A Minibinder Against a Bacteroidota Four-Helix Bundle

The surface this binder covers is mostly helical, with aromatic and aliphatic side chains flanked by charged ones. It belongs to the target, a four-helix bundle protein from Bacteroidota, and the 89-residue binder lays two helices against it.

Target sequence: MAKENIVRDKSFKFSVRVVKLYQYLQAQKKEFVLSKQLLRSGTSVGAMVREAEHAETKVDFKHKMGIAQKEINETIYWLELLKETDYLTHEQFESICLDATEIIKLYYLYHKNHQNKHQSKQWLITVNGQ

Starting binder: MSKELKKFIEELIKEDEEAFEEAKKLVLKKKGKEEAKELLIKAAVPLHRSSMAALEEAVEKGLSEEEALELKKKIDELKEKQIEEIKEI

Folding the sequences together gives this model.
Amino acid sequence: MAKENIVRDKSFKFSVRVVKLYQYLQAQKKEFVLSKQLLRSGTSVGAMVREAEHAETKVDFKHKMGIAQKEINETIYWLELLKETDYLTHEQFESICLDATEIIKLYYLYHKNHQNKHQSKQWLITVNGQ
Amino acid sequence: MSKELKKFIEELIKEDEEAFEEAKKLVLKKKGKEEAKELLIKAAVPLHRSSMAALEEAVEKGLSEEEALELKKKIDELKEKQIEEIKEI
Repeated sequence: MAKENIVRDKSFKFSVRVVKLYQYLQAQKKEFVLSKQLLRSGTSVGAMVREAEHAETKVDFKHKMGIAQKEINETIYWLELLKETDYLTHEQFESICLDATEIIKLYYLYHKNHQNKHQSKQWLITVNGQ
Repeated sequence: MSKELKKFIEELIKEDEEAFEEAKKLVLKKKGKEEAKELLIKAAVPLHRSSMAALEEAVEKGLSEEEALELKKKIDELKEKQIEEIKEI
């Protein structure tokens, strides 16, 4: 199975988990405002990965993957805020953040793999310097 | 088409405002002023980014340049208002 399928599958499963967390926050915690932001950012990740699969230019691909990375970082922030305001336990927060961290790692590998198919090794040196 | 895109962006701007106000209310109840300021700055940045990204997509889908400039001004003014509110804490 190709690596791009792995990133798509993992980001979709993360989106499903975000939807379930959204439902929990609304139904069990009666939180209706921040949970909407969490839902939007968390599910956007998978959508952007799928759009990147249809990219025909390197610029378009990098743009969509960059958006996905920013959405993951935003999702982590909303999770942190919900923990800091007692809507999530520390254990709930840690578990979901581990999933988000895995997605970030997969984005670096997916980005590198796509870049290797279309560019010289110079790009890899730049990415590793982050 | 353009009117529907504009209305969609205006709703996102309203959701940004609501999310920031809710975050502010919750954080100030539970945190000291300096920690609250740090958390609220972290909320304002991604909210502004998300609104600007949605605006960029709307332009790609046919939102007029005049409407895009109008909406960009609203998005930027909201962030400026939020930053000033944080300073007043």

Nothing here is measured: the structures are computed, and each outcome comes from comparing predicted interfaces. Every variant mutates the current lead, the best binder so far, beginning with the starting design.

1. Consider p.Leu26Gln + p.Ala43Asn. Binder Leu26, in helix 1, rests on target Thr85 and Tyr87, while Ala43, in helix 2, meets target Tyr77. Does the pair raise, lower or preserve binding? Prediction: it lowers it sharply. No reliable bound arrangement emerges. Polar amides may be costly to bury in these nonpolar contacts, though either mutation could be responsible.

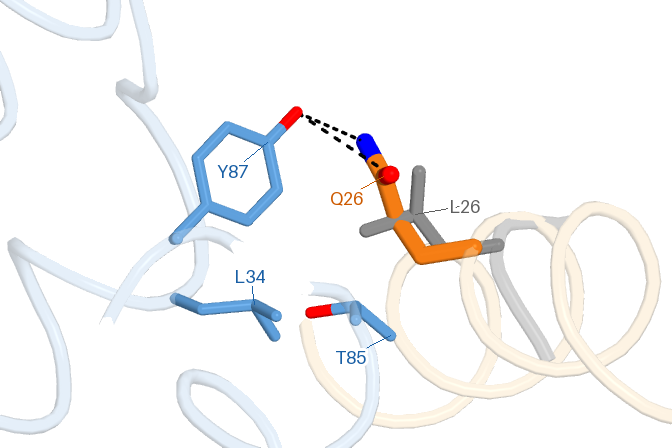
Mutation p.Leu26Gln beside target Leu34, Thr85 and Tyr87, with the old side chain gray, the new one orange and target residues blue. The close-ups each come from a single predicted structure, whose polar contacts are dashed; the text goes by what most predictions agree on, which may be fewer bonds.

2. Binder Glu22 lies against target Val33 and Leu34, near the like-charged Glu31, and Arg49 leans on target Lys70. Does p.Glu22Asn + p.Arg49Asn cost us anything in binding? Prediction: yes, a great deal. The model cannot place this variant with confidence. Shorter side chains may give up useful packing, but we cannot separate the two effects.

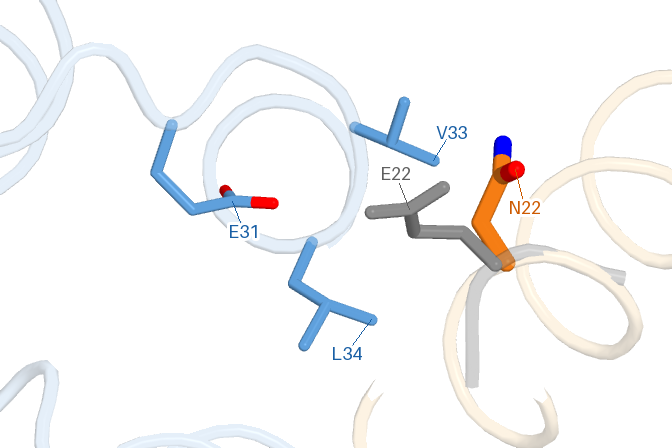
Mutation p.Glu22Asn beside target Glu31, Val33 and Leu34.

3. Leu47, in the binder's second helix, sits against target Trp78. Would the p.Leu47Tyr variant be preferred over the current lead? Prediction: no, the lead binds far better. The complex becomes uncertain, suggesting that a rigid, hydroxyl-bearing ring fits poorly in the space leucine fills.

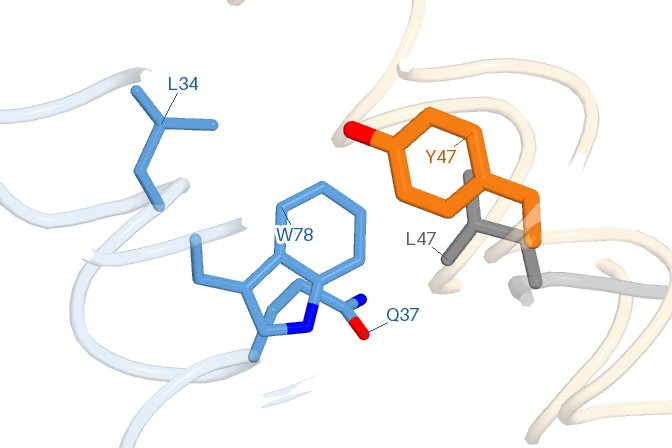
Mutation p.Leu47Tyr beside target Leu34, Gln37 and Trp78.

4. Binder Arg49 touches target Lys70, whereas Ala54, further along helix 2, has no lasting target contact. Does the p.Arg49Gly + p.Ala54Pro variant still hold on as well as before? Prediction: yes, about as well. Neither new residue steadily touches the target, but binder Glu15 and Asp16 gain salt bridges to target Arg40, and Asp16 hydrogen-bonds to target Gln37. These gains may offset the lost packing. The lead is unchanged.

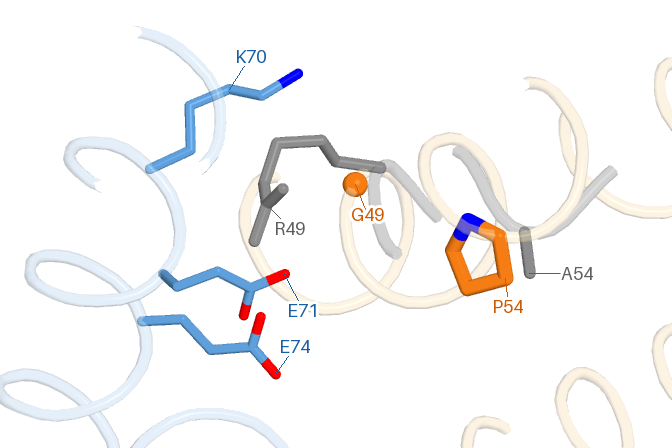
Mutations p.Arg49Gly + p.Ala54Pro, with target Lys70, Glu71 and Glu74.

5. Binder Lys42, in helix 2, lies on the ring of target Tyr77. Determine whether binding rises after p.Lys42Arg. Prediction: yes, it rises. Arginine keeps the ring contact and adds a salt bridge to target Glu80, probably because its longer reach and broad charged tip serve both partners. This variant becomes the lead.

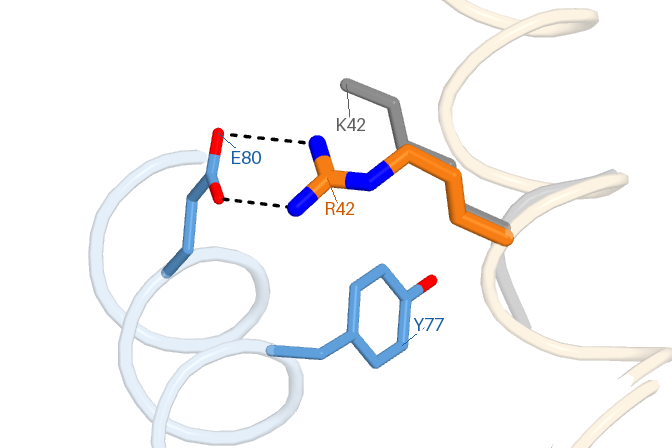
Mutation p.Lys42Arg beside target Tyr77 and Glu80.

6. Binder Leu47 now contacts target Gln37 as well as Trp78. Does p.Leu47Ser sacrifice binding strength? Prediction: yes, strength is sacrificed. Serine makes no lasting target contact, and binder Ser50 loses a hydrogen bond to target Arg40. Taken with the tyrosine result, this suggests a site suited to a medium-sized nonpolar side chain.

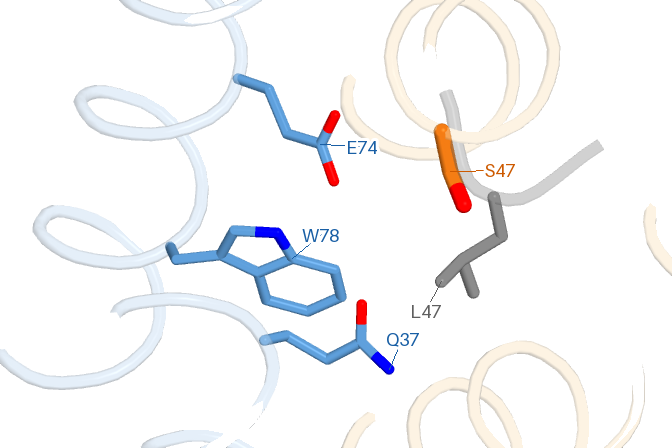
Mutation p.Leu47Ser beside target Gln37, Glu74 and Trp78.

7. Consider p.Leu39Met + p.Ala54Pro. Binder Leu39, in helix 2, has a backbone hydrogen bond with target Tyr77, and Ala54 has no steady partner. Does binding go up, go down or hold? Prediction: it goes up, and both mutations are carried forward. Met39 keeps the bond and reaches target Leu81 and Glu84. Pro54 stays off the target, yet the Glu15 and Asp16 contacts of variant 4 reappear. Proline may be reshaping the binder while flexible methionine improves packing, but neither is tested alone.

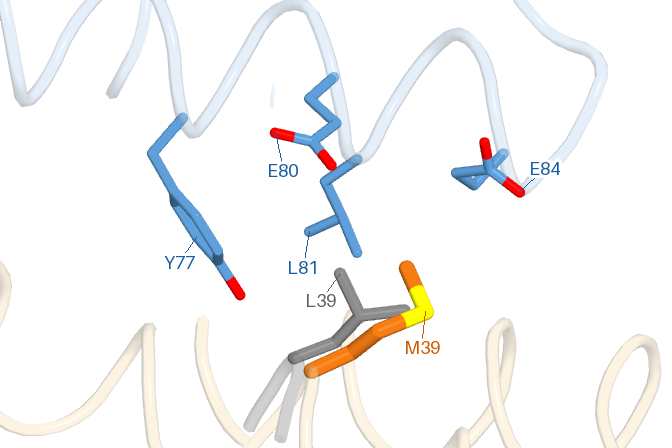
Mutation p.Leu39Met beside target Tyr77, Glu80, Leu81 and Glu84.

8. Lys31, in a binder loop, packs against target Glu84 and forms a salt bridge with it; binder Ala43 faces target Tyr77. Does p.Lys31Asn + p.Ala43Val cost us any binding? Prediction: yes, the loss is large, and no dependable complex forms. Asparagine removes the charge, and branched valine may crowd the ring. Either could explain the result.

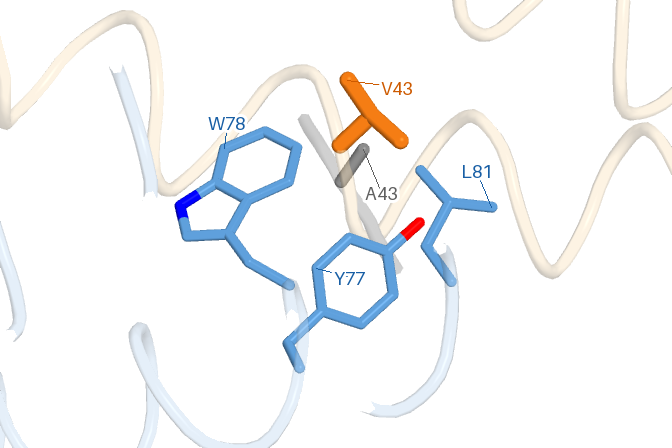
Mutation p.Ala43Val beside target Tyr77, Trp78 and Leu81.

9. Binder Leu26 covers target Thr85 and Tyr87, and Lys31 pairs with target Glu84. Would p.Leu26Phe + p.Lys31Leu engage the target better than the current lead? Prediction: no, far less well. Its placement is too uncertain to read contacts from. Leucine cannot form the salt bridge and phenylalanine may be too bulky, so added hydrophobicity need not help.

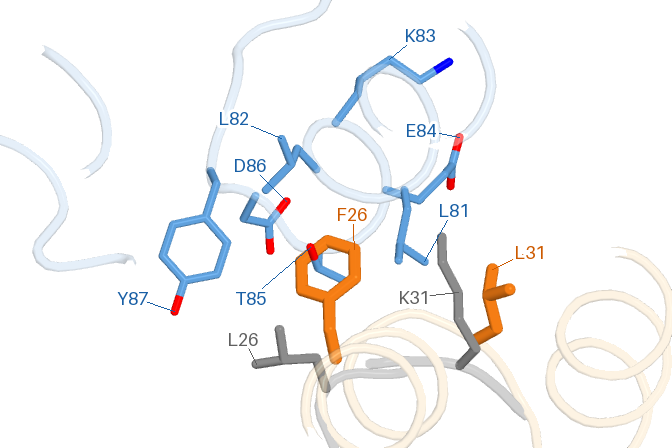
Mutations p.Leu26Phe + p.Lys31Leu overlaid on the earlier design's pose, with target residues Leu81 through Tyr87.

10. In helix 1, binder Ala23 grazes target Leu34 and Leu81, while Lys30 rests on target Thr85 and pairs with Asp86. Does p.Ala23Glu + p.Lys30Arg grip as well as the lead? Prediction: no, its hold is much weaker, with no convincing docking. Pushing a carboxylate between leucines seems the likelier problem, since arginine preserves the charge at position 30, but this is not isolated.

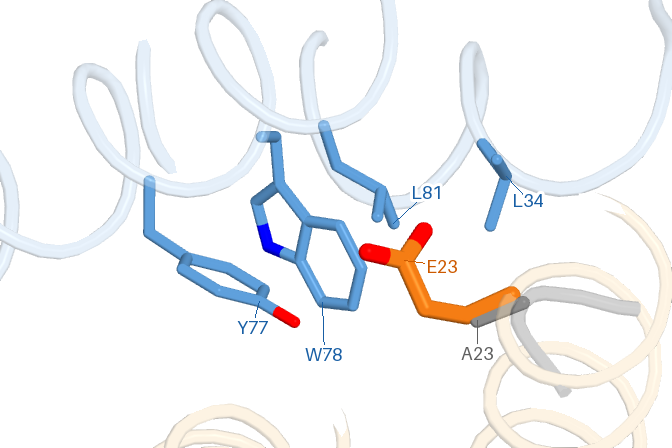
Mutation p.Ala23Glu overlaid on the earlier design's pose, with target Leu34, Tyr77, Trp78 and Leu81.

11. Binder Glu15, in helix 1, forms a salt bridge with target Arg40; Arg42 contacts target Tyr77 and Glu80. Determine whether binding rises after p.Glu15Asp + p.Arg42Ile. Prediction: no, it falls. Asp15 pairs with target Lys36 instead and has a backbone hydrogen bond with Gln37. Ile42 keeps Tyr77 but loses the Glu80 bridge, a plausible cause. Elsewhere, binder Leu12 gains packing on target Arg40 and Ala43 a backbone bond with Tyr77, while Glu22 and Met39 lose target Leu34 and Leu81, respectively.

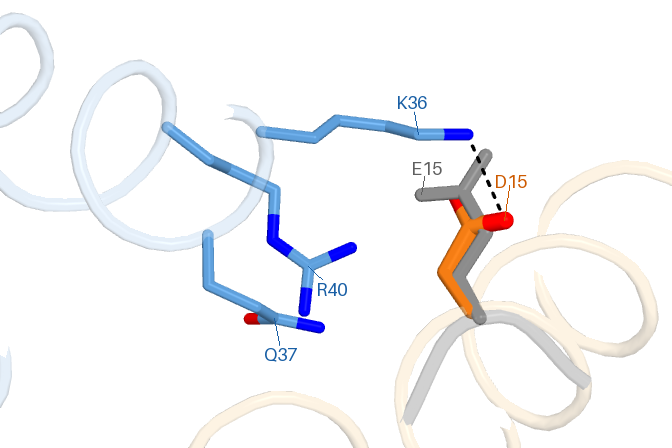
Mutation p.Glu15Asp beside target Lys36, Gln37 and Arg40.

12. Binder Met39 contacts target Tyr77, Leu81 and Glu84, while Arg49 lies on target Lys70 and now forms a salt bridge with Glu71. Does p.Met39Phe + p.Arg49His sacrifice strength? Prediction: no, strength improves, and this becomes the lead. Phe39 retains the backbone bond and spreads across target Tyr77, Glu80, Leu81 and Glu84. His49 packs against target Lys70 and Glu71, hydrogen-bonding to the latter. Binder Leu12 also meets target Arg40, and Ser50 bonds to target Gln37. One like-charge encounter disappears (binder Glu35, target Glu84) as another appears (binder Glu57, target Glu51). Broader packing by the rings probably helps, though their shares are unknown.

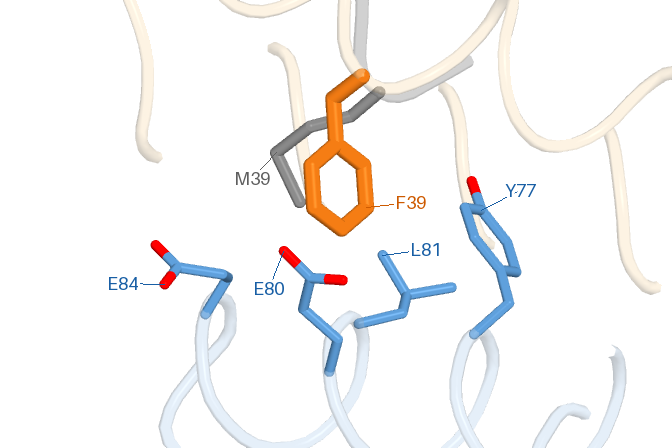
Mutation p.Met39Phe beside target Tyr77, Glu80, Leu81 and Glu84.

13. Consider p.Glu15Lys + p.Glu22Trp. Binder Glu15 has a salt bridge to target Arg40 and a backbone hydrogen bond with Gln37; Glu22 lies on target Val33 and Leu34, near Glu31. Is binding raised, lowered or preserved? Prediction: it is greatly lowered. The model settles on no trustworthy arrangement. Charge reversal, tryptophan's bulk or both could be at work.

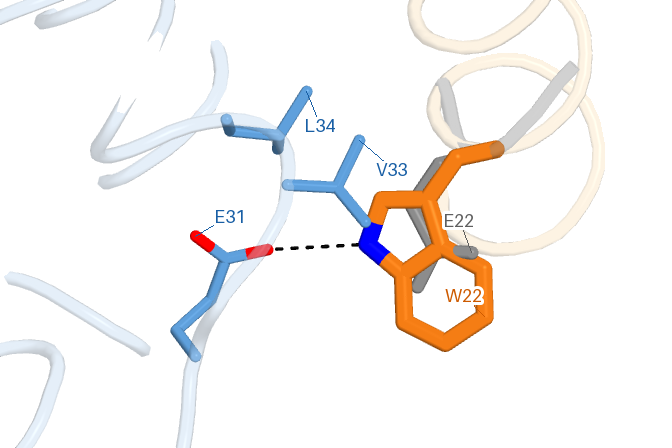
Mutation p.Glu22Trp beside target Glu31, Val33 and Leu34.

14. Does p.Glu15Lys alone, at the binder position contacting target Gln37 and Arg40, cost us anything? Prediction: yes, binding drops steeply, again without a reliable complex. Lysine is probably repelled by target Arg40 and nearby Lys36. This mutation is enough to account for variant 13, leaving the effect of Trp22 unknown.

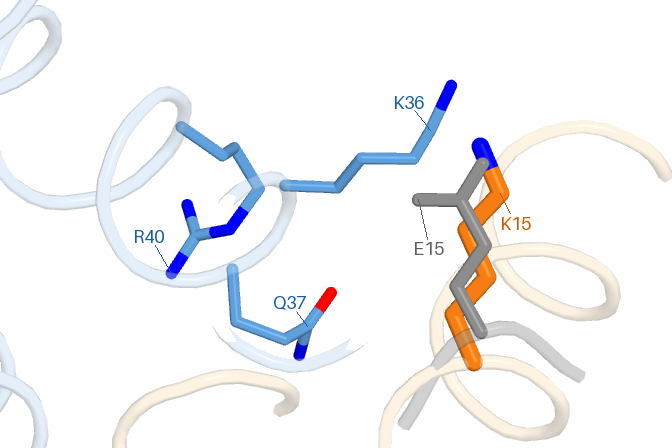
Mutation p.Glu15Lys beside target Lys36, Gln37 and Arg40.

15. Binder Glu15 still pairs with target Arg40 and bonds with Gln37. Would p.Glu15Asp be preferred over the current lead? Prediction: no, the two bind about equally, so Glu15 stays. Aspartate keeps the backbone bond and moves its salt bridge to target Lys36. Charge appears to matter more than length here, which points to Ile42 as the liability in variant 11, although that variant came from an earlier lead.

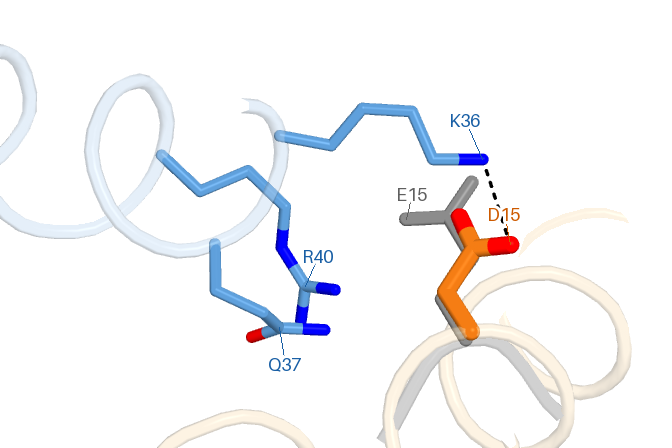
Mutation p.Glu15Asp beside target Lys36, Gln37 and Arg40.

16. Ala19, in the binder's first helix, sits against target Gln37. Does the p.Ala19Lys variant still hold on as well? Prediction: no, it holds far less well, and its position on the target is unresolved. A long, positive side chain probably finds too little room here and may also be repelled by target Lys36.

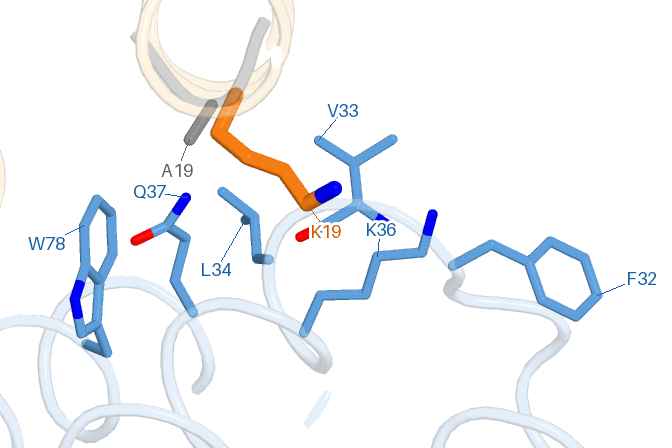
Mutation p.Ala19Lys overlaid on the earlier design's pose, with target Phe32, Val33, Leu34, Lys36, Gln37 and Trp78.

17. Binder Ala23 now packs against target Leu81, and Ser50, in helix 2, hydrogen-bonds to target Gln37 and Arg40. Determine whether binding rises after p.Ala23Ser + p.Ser50Thr. Prediction: no, it falls steeply. Ser23 only brushes target Leu34, Tyr77, Trp78 and Leu81. Thr50 keeps a backbone bond with Arg40 but trades its side-chain bonds for packing and a hydrogen bond with target Glu74. Binder Ala19 gains target Trp78, while Asp16 loses its bond to Gln37 and Phe39 its bond to Tyr77. These small additions may unsettle a close fit, though neither can be singled out.

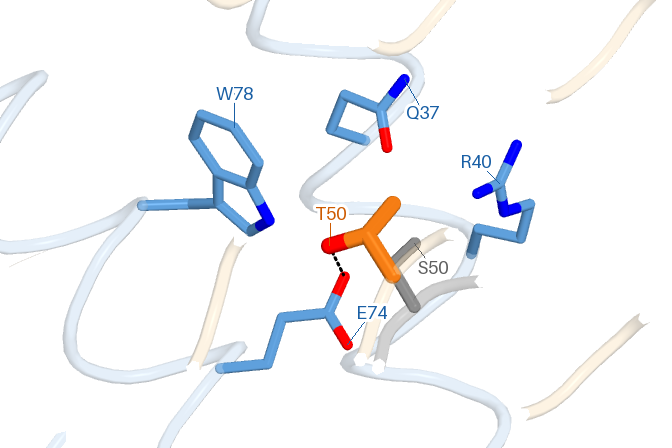
Mutation p.Ser50Thr beside target Gln37, Arg40, Glu74 and Trp78.

The best design overall is variant 12, which differs from the start by p.Leu39Phe + p.Lys42Arg + p.Arg49His + p.Ala54Pro. It is predicted to bind far better than the starting design, with a confidently modelled interface.

Final binder: MSKELKKFIEELIKEDEEAFEEAKKLVLKKKGKEEAKEFLIRAAVPLHHSSMAPLEEAVEKGLSEEEALELKKKIDELKEKQIEEIKEI

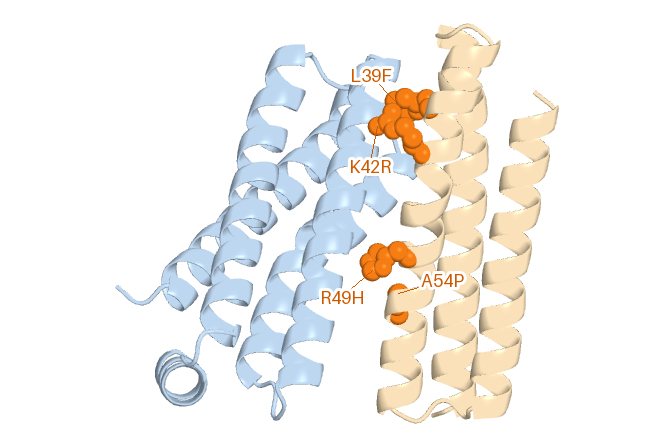
The final complex, with the target pale blue, the binder pale orange and side chains that differ from the start as orange spheres.

What, then, does this target want from a binder? Around target Tyr77, Trp78 and Leu81, the predictions favor a fitted nonpolar core: leucine at binder position 47 and, on the evidence of paired mutations, phenylalanine at 39 and alanines at 23 and 43. Nearby, they favor arginine at 42, reaching both target Tyr77 and Glu80.

Around target Lys36, Gln37 and Arg40, they favor an acid at binder position 15 and a small residue at 19, with Asp16 and Ser50 supplying further polar contacts. The preferred design also keeps Glu22 on target Val33 and Leu34, Leu26 on target Thr85 and Tyr87, and Lys30 and Lys31 opposite target Asp86 and Glu84. His49 and Pro54 accompany predicted gains, but their individual value is unsettled.

The clearest things to avoid, according to the predictions, are lysine at binder positions 15 or 19 and tyrosine or serine at 47. Paired mutations also counsel caution about removing the positive charge at 31 or 42, or adding bulk or polarity at 23, 26 and 43.